Scientist: The target is Gp182: MSSEETTGMKEIALTVLGHTNFNYSYHGSLDSYVISDPDSGKIILAVARERVLDIEKDIRARRYHFEL
The starting antibody Fv, numbered sequentially along each chain, is: VH: EVKLQQSGAELVKPGASVKLSCTASGFTVTDHFMHWVKQRPGQGLEWIGRINRYLNLLKYDPKFQGKATITVDMYSNIAYLRLTSLTSEDTAVYYCGRMYTDSEGDLWGAGTTVTVSS VL: DIELTQSPSSVPVTLGESVSISCRSSTSVPLYYGKSTLYWFLQRPGQSPQLLIYYASDRLSGVSDRFSGSGSGTDFTLRISRVEAGDFGVYYCLQRQGQLSTFGSGTKLEIK

Predicted starting complex, target first:
């Protein structure tokens, strides 16, 4: 993952999960960025690559308060 | 028009289960966190949990773990709350809600009254 | 366990007066880009809740500037200036921590 991709995924993690202390990876078979628990390795969140920019734009515009 | 339509009042017996519905119009329910909130008669608001079906994220307040099940049907655009092993403590109004943006605000259903009586 | 305790539990208020409502968290409220994830809702009699204040102090679009939120850490305040008839009801604070949300105990604003 590039530094830009990692930063975008950390912004998503902070917004929807409340912190950024996770493992971040790209899974080609899913064409998705994956956030996983650093201790157990369990996948917590998978975001399709095509959706990451849309979510990041909404976060940058401060459109999400509580991410309902 | 953007709205949430909740199902009608329920009168149920102790020990039964009930499934409440929250139908979204004007937006796609799977793209948002949908919340469920409980309010017992004369009491305050209690957060039950939330679901985002697209992100596959589901969280419950620990006191509702095992009592409540939150699901979404993406084809019908409905969020559900299932309550099991009903007792008098489950007698309440149940709200579904969506909080989204600083300019669009929050959106709530009118609530569904569940009455558990023997 | 996170607890949000509001005080007073009820407060009688005359139209045109100002009032302050307190919300105290058992744990420090998390920050999102430097802003507390603490929210204020109003529930008018017979109605669903509605959001007034997000991030402790930011008013939702369309909410009167008579509503003012402040505070940090564990202590938060909602101030209502020049109370109007539409302001009566029960006020709730709400805290987000991680994926969990917790409502406060509630403060009833009532006439007189």
């Amino acid at each position: 993952m590039s530094s830009e991709e990692t930063t975008g995924m950390k912004e998503i993690a902070l917004t929807v999960l409340g912190h950024t202390n996770f493992n971040y990876s790209y899974h080609g078979s899913l064409d998705s960025y994956v956030i996983s628990d650093p201790d157990s390795g369990k996948i917590i969140l998978a975001v399709a690559r095509e959706r990451v920019l849309d979510i990041e734009k909404d976060i940058r515009a401060r459109r999400y308060h509580f991410e309902l | 028009e953007v709205k949430l339509q909740q199902s009608g009042a329920e009168l149920v017996k102790p020990g039964a289960s009930v499934k409440l519905s929250c139908t979204a119009s004007g937006f796609t329910v799977t793209d948002h966190f949908m919340h469920w909130v409980k309010q017992r008669p004369g009491q305050g608001l209690e957060w039950i949990g939330r679901i985002n079906r697209y992100l596959n994220l589901l969280k419950y307040d620990p006191k509702f773990q095992g009592k409540a099940t939150i699901t979404v049907d993406m084809y019908s655009n409905i969020a559900y709350l299932r309550l099991t092993s009903l007792t008098s403590e489950d007698t309440a109004v149940y709200y579904c809600g969506r909080m989204y943006t600083d300019s669009e605000g929050d959106l709530w259903g009118a609530g569904t009254t569940v009455t558990v009586s023997s | 366990d996170i607890e949000l305790t509001q005080s007073p539990s009820s407060v009688p208020v005359t139209l045109g007066e100002s009032v302050s409502i307190s919300c105290r968290s058992s744990t420090s409220v998390p920050l999102y880009y430097g802003k507390s994830t603490l929210y204020w809702f109003l529930q008018r009699p017979g109605q669903s809740p509605q959001l007034l204040i997000y991030y402790a102090s930011d008013r939702l679009s369309g909410v009167s500037d008579r509503f003012s939120g402040s505070g940090s850490g564990t202590d938060f305040t909602l101030r209502i200036s020049r109370v109007e008839a539409g302001d009566f009801g029960v006020y709730y604070c709400l805290q987000r921590q991680g994926q969990l949300s917790t409502f406060g105990s509630g403060t009833k604003l009532e006439i007189k």

Colleague: All structures and effects here are computed by a model, not measured.

Scientist: The first step is VH N56I/L57R. Asn56 has no steady contact, while Leu57 rests on the target's Val16, Leu17 and Leu45. What happens?

Colleague: Predicted binding is far weaker, and the model cannot place the antibody reliably. A charged arginine probably suits that hydrophobic patch poorly, though Ile56 may share the blame. The start remains the working design.

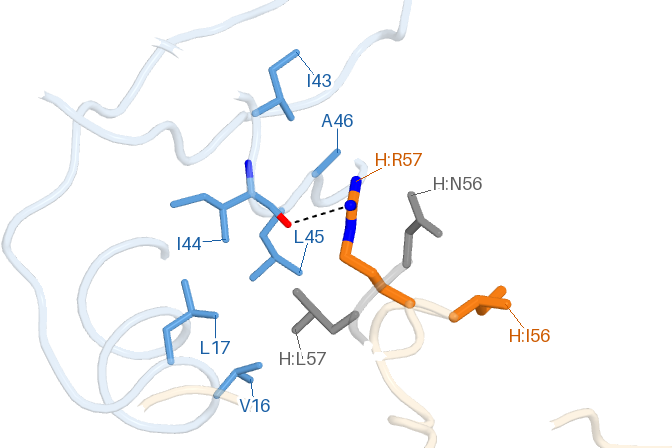
VH N56I/L57R near target Val16, Leu17 and Leu45, with old side chains gray, new ones orange and target residues blue. The close-ups each come from a single predicted structure, whose polar contacts are dashed; the description keeps to bonds found in a majority of the models.

Scientist: What about VL Y55T? This CDR-L2 tyrosine only grazes the target's Tyr64 and His65.

Colleague: Predicted affinity falls, so Tyr55 stays. Threonine makes no lasting contact, presumably because it is too short to reach.

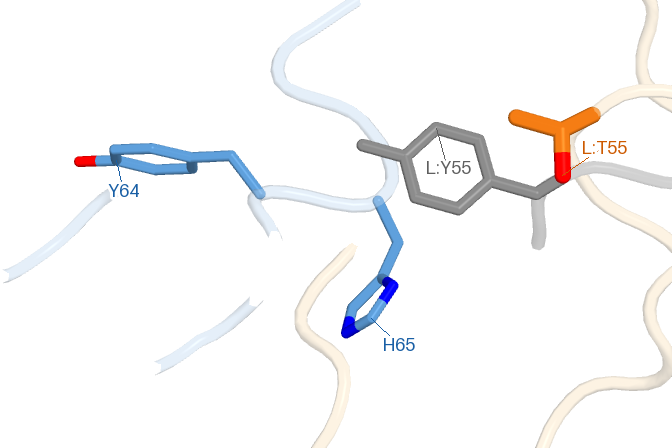
VL Y55T with target Tyr64 and His65.

Scientist: In CDR-L1, Tyr32 lies against the target's helical Leu14 and Thr15 and hydrogen-bonds to Thr15. How does VL Y32N fare?

Colleague: Predicted affinity falls sharply, with no dependable pose, and the mutation is dropped. Asparagine can hydrogen-bond, but likely cannot replace the ring's broad contact with the helix.

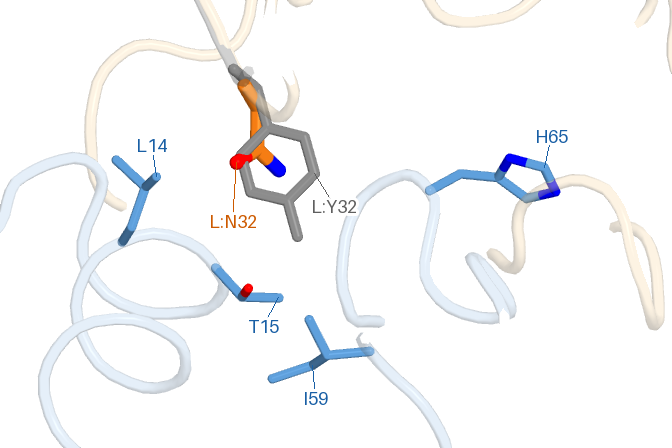
VL Y32N with target Leu14 and Thr15.

Scientist: Next is VH M99V, in CDR-H3. Met99 touches the target's terminal Leu68, and their backbones share a hydrogen bond.

Colleague: Predicted binding is stronger, and this becomes the working design. Val99 still meets Leu68, without the backbone bond. A compact, less flexible side chain may fit better, but the contacts alone don't explain the gain.

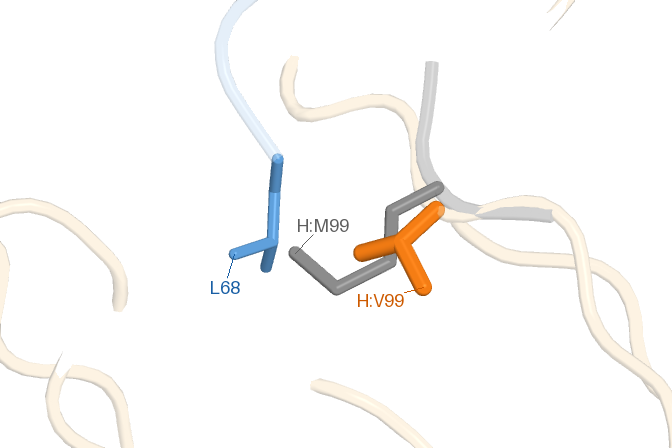
VH M99V with target Leu68.

Scientist: And VH N52L/T101S? Asn52 has no regular partner, and Thr101 now only brushes the target's Tyr64 and Glu67.

Colleague: Predicted affinity rises, and both are carried forward. Leu52 packs against the target's Phe66, and Ser101 hydrogen-bonds to Glu67. Either the added hydrophobic contact or the polar one could be responsible.

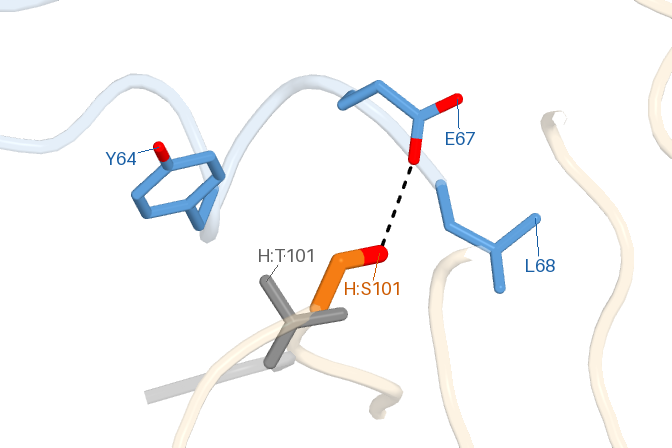
VH T101S with target Tyr64, Glu67 and Leu68.

Scientist: Then comes VL Y33K/T37Y. Tyr33 hydrogen-bonds to the target's Glu11 and leans on Leu14, while Thr37 hardly reaches Glu67.

Colleague: The pair makes predicted binding much weaker and is discarded. Lys33 forms a salt bridge with Glu11, but leaves Leu14 and sits near the target's like-charged Arg60. Tyr37 makes only glancing contacts, and VL Tyr32 loses Thr15. The salt bridge apparently cannot offset all that.

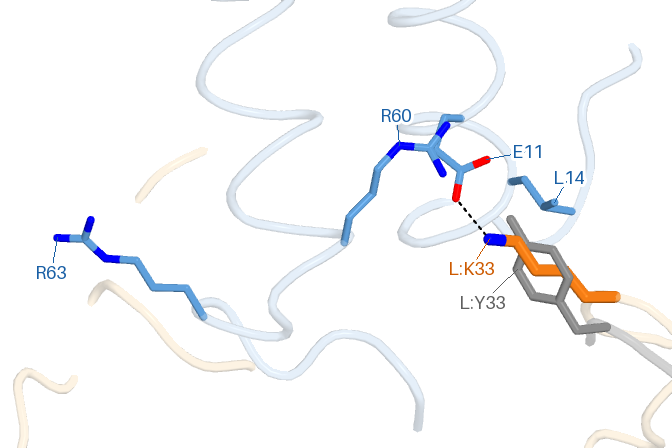
VL Y33K with target Glu11, Leu14 and Arg60.

Scientist: What about VH R50V with VL R96L? Arg50 hydrogen-bonds to the target's backbone at Val16. Arg96 does so at Thr15, Val16 and Glu67, packs against Glu67 and Leu68, and forms a salt bridge with Glu67.

Colleague: There is a steep fall in predicted affinity and no trustworthy pose, so both arginines stay. Valine and leucine side chains cannot donate hydrogen bonds, which probably matters, though this step cannot separate the two losses.

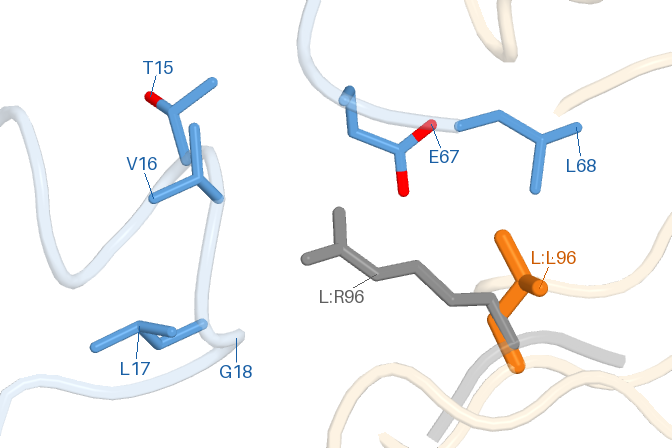
VL R96L with target Thr15, Val16, Glu67 and Leu68.

Scientist: VL Y39F removes a hydroxyl. Tyr39 hydrogen-bonds to the target's Glu67 and touches Leu68. Does it matter?

Colleague: Predicted binding is weaker, and the working design is unchanged. Phe39 keeps the Leu68 contact, but seems to offer nothing in exchange for the lost bond.

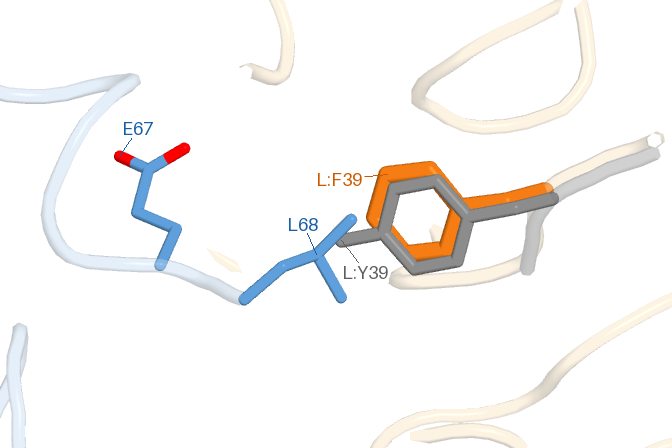
VL Y39F with target Glu67 and Leu68.

Scientist: How about VH R50N alone, replacing the CDR-H2 arginine that bonds to Val16's backbone?

Colleague: Predicted affinity falls, so Arg50 is retained. Asn50 has no stable contact, even though VH Asp31 gains a salt bridge with the target's Arg62. Reaching that backbone likely takes a long hydrogen-bond donor.

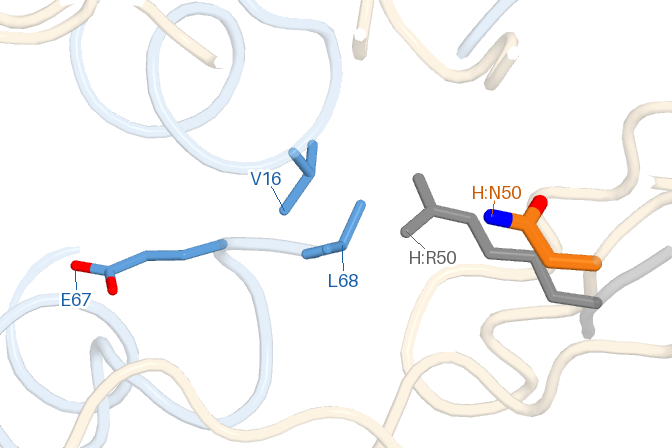
VH R50N with target Val16, Glu67 and Leu68.

Scientist: The next step is VL Y39W/D58N/Q97K. Tyr39 contacts Glu67 and Leu68 as before, while Asp58 and Gln97 have no steady target partners.

Colleague: Together they give stronger predicted binding, and all three join the working design. Trp39 packs against Leu68 without the Glu67 bond, Asn58 and Lys97 still lack partners, and VL Tyr32 gains a hydrogen bond to the target's Arg63. The larger ring may compensate where phenylalanine cannot, but the two charge changes could also contribute.

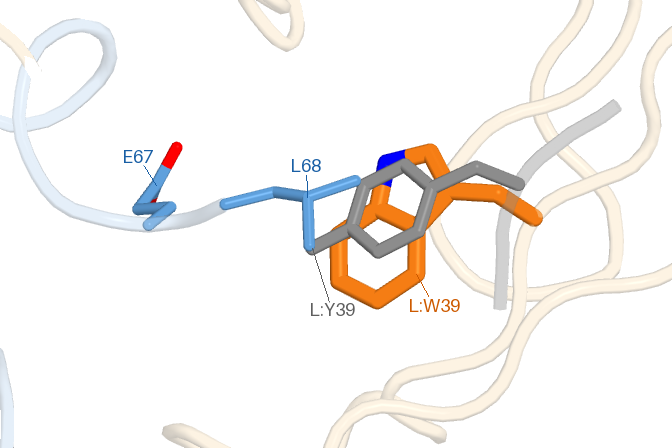
VL Y39W with target Glu67 and Leu68.

Scientist: VH Leu52 sits against the target's Phe66. What does L52F do?

Colleague: Predicted affinity drops a long way, and Leu52 is kept. Phe52 contacts Val16 instead. VH Arg50 and VL Arg96 pick up Leu68, but VH Asp31 and His32 lose His65, and VH Phe33 loses Leu68. The ring may be too bulky, displacing CDR-H1.

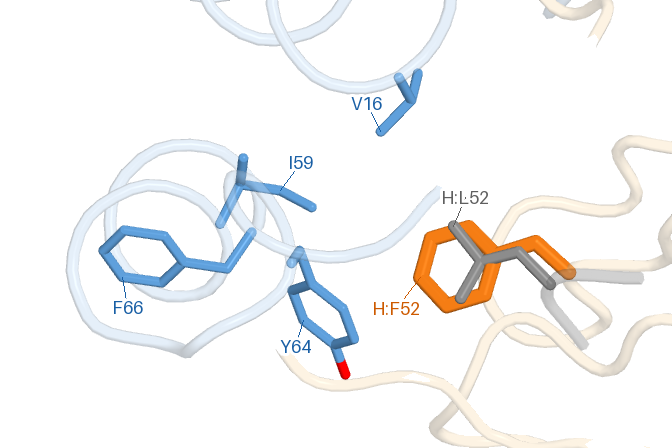
VH L52F with target Val16 and Phe66.

Scientist: And VH R50I/Y54H? Arg50 bonds to Val16's backbone, while Tyr54 lies on the target's Ile55 and Phe66 and hydrogen-bonds to Asp58.

Colleague: Predicted binding is far weaker, so neither is adopted. The antibody docks differently: Ile50 just skims the target's Leu30, and His54 touches Lys42 and bonds to Ile43's backbone. Losing two anchors together plausibly undoes the earlier pose.

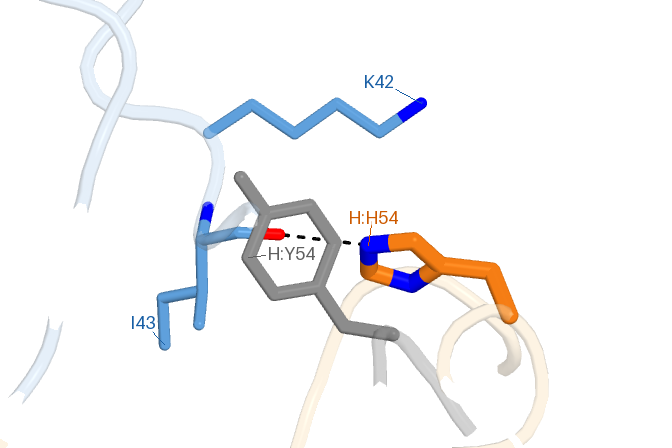
VH Y54H with target Lys42 and Ile43.

Scientist: In CDR-H3, Tyr100 packs against the target's Tyr64 and His65. What about VH Y100R?

Colleague: Predicted affinity rises, and Arg100 enters the working design. It keeps the Tyr64 contact and hydrogen-bonds to His65, while VH Ser101 gains contact with Tyr64 and VL Arg96 with Leu68. Arginine probably suits this spot because it can lie along a ring and still donate a hydrogen bond.

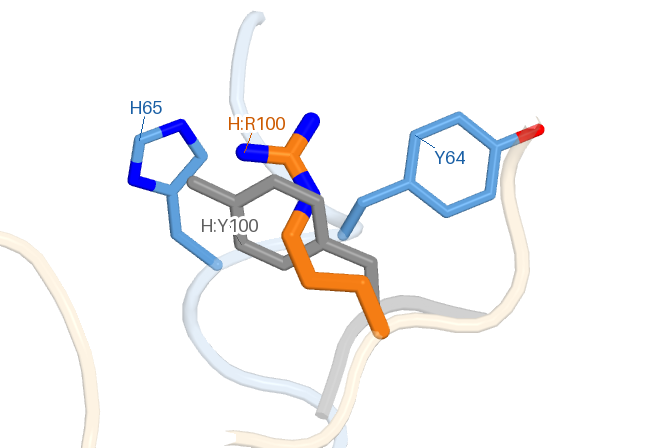
VH Y100R with target Tyr64 and His65.

Scientist: Now take VH R50W/Y54L. Arg50 still bonds to Val16's backbone, and Tyr54 to Asp58 while touching Phe66.

Colleague: With much weaker predicted binding and no reliable pose, the pair is set aside. Hydrophobic bulk seems a poor substitute for those hydrogen bonds, though each mutation's share is unknown.

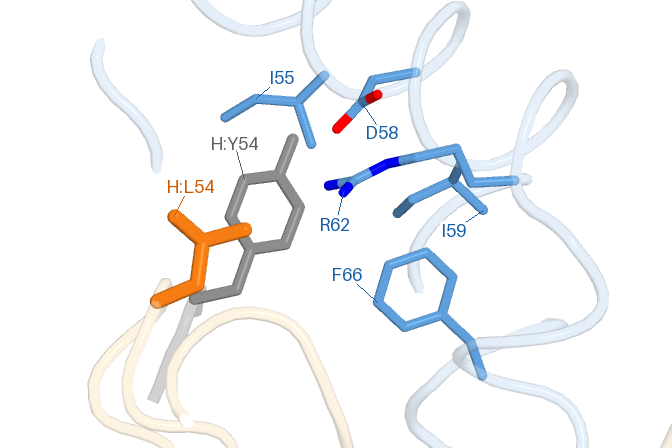
VH Y54L with target Ile55, Asp58 and Phe66.

Scientist: What of VH F33L with VL Y32K? Phe33 contacts the target's Val16, Phe66 and Leu68. Tyr32 covers Leu14, Thr15 and Glu67, and hydrogen-bonds to Thr15 and Arg63.

Colleague: Predicted affinity falls steeply, and both rings stay. Leu33 holds only Phe66. Lys32 packs on Leu14, Thr15 and Gly18 and bonds to the backbone of the first two, but loses Arg63 and Glu67. Neighboring contacts go too, including VL Tyr33's bond to Glu11. Each ring may serve to bridge two separate stretches of the target.

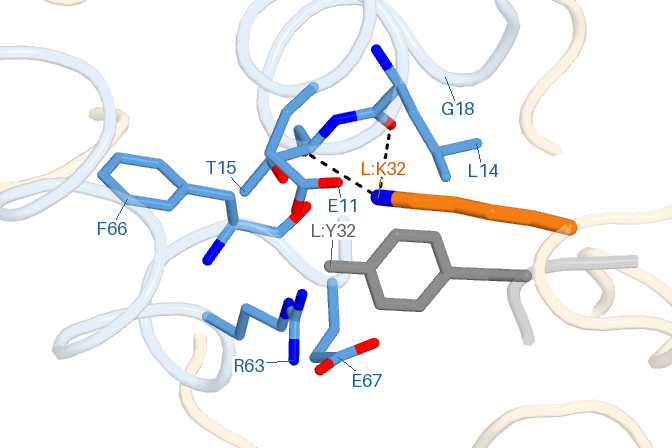
VL Y32K with target Leu14, Thr15, Gly18, Arg63 and Glu67.

Scientist: VH Y54K puts a positive charge where tyrosine bonds to the target's Asp58 and touches Phe66. What is the result?

Colleague: Far weaker predicted binding, so Tyr54 remains. Lys54 scarcely touches Asp58 or the target's Arg51, and VH Asp31 and His32 lose their bonds to Arg62 and His65. The ring likely both supplies packing and positions the hydroxyl, which a flexible lysine cannot mimic.

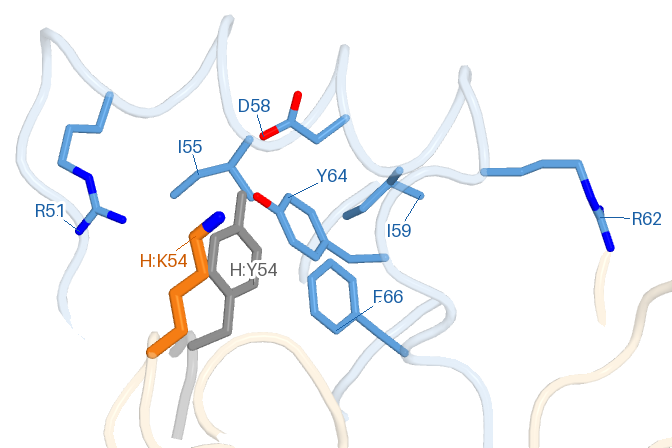
VH Y54K with target Arg51, Asp58, Arg62 and Phe66.

Scientist: And VH F33Y, adding a hydroxyl to the ring that meets Val16, Phe66 and Leu68?

Colleague: The fall in predicted affinity is large, and Phe33 is kept. Tyr33 bonds to Val16's backbone and packs against Glu67 and Leu68, but leaves Phe66. VL Arg96 loses its bond to Phe66's backbone, and VH Ser101 loses Tyr64. Accommodating the hydroxyl probably shifts a closely fitted cluster.

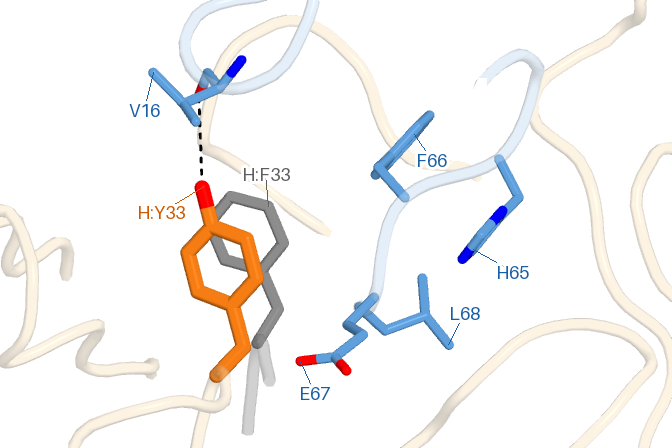
VH F33Y with target Val16, Phe66, Glu67 and Leu68.

Scientist: Which design comes out best overall?

Colleague: The one carrying VH N52L/M99V/Y100R/T101S and VL Y39W/D58N/Q97K. Its predicted binding is far stronger than the start's, and the model is confident of the interface.
Its sequence is: VH: EVKLQQSGAELVKPGASVKLSCTASGFTVTDHFMHWVKQRPGQGLEWIGRILRYLNLLKYDPKFQGKATITVDMYSNIAYLRLTSLTSEDTAVYYCGRVRSDSEGDLWGAGTTVTVSS VL: DIELTQSPSSVPVTLGESVSISCRSSTSVPLYYGKSTLWWFLQRPGQSPQLLIYYASNRLSGVSDRFSGSGSGTDFTLRISRVEAGDFGVYYCLQRKGQLSTFGSGTKLEIK

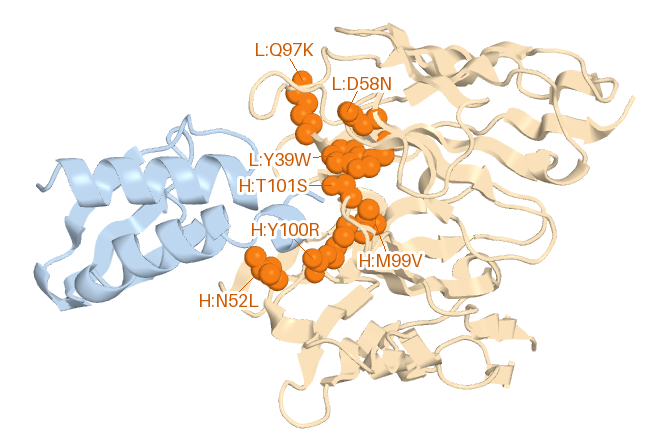
The final complex, with the target pale blue, the antibody pale orange and side chains that differ from the start as orange spheres.

Scientist: So what does Gp182 want from a binder?

Colleague: The predictions favor gripping both its helix from Glu11 to Leu17 and its C-terminal stretch from Arg62 to Leu68. They favor hydrophobic side chains around Val16, Leu17, Phe66 and Leu68: phenylalanine at VH 33, leucine at VH 52 and 57, valine at VH 99, and possibly tryptophan at VL 39.

Tyrosines that both pack and hydrogen-bond are preferred at VH 54 and VL 32, 33 and 55. Arginines at VH 50 and VL 96 reach the target's backbone, and one at VH 100 engages Tyr64 and His65. The cases for VH Leu57, VL Tyr33 and VL Arg96 rest on paired mutations, so they are less certain.

The predictions argue against shortening these anchors, swapping those tyrosines for lysine, or crowding the Phe66 region with a ring at VH 52 or a hydroxyl at VH 33. A new hydrogen bond or salt bridge tends not to pay when it displaces existing packing.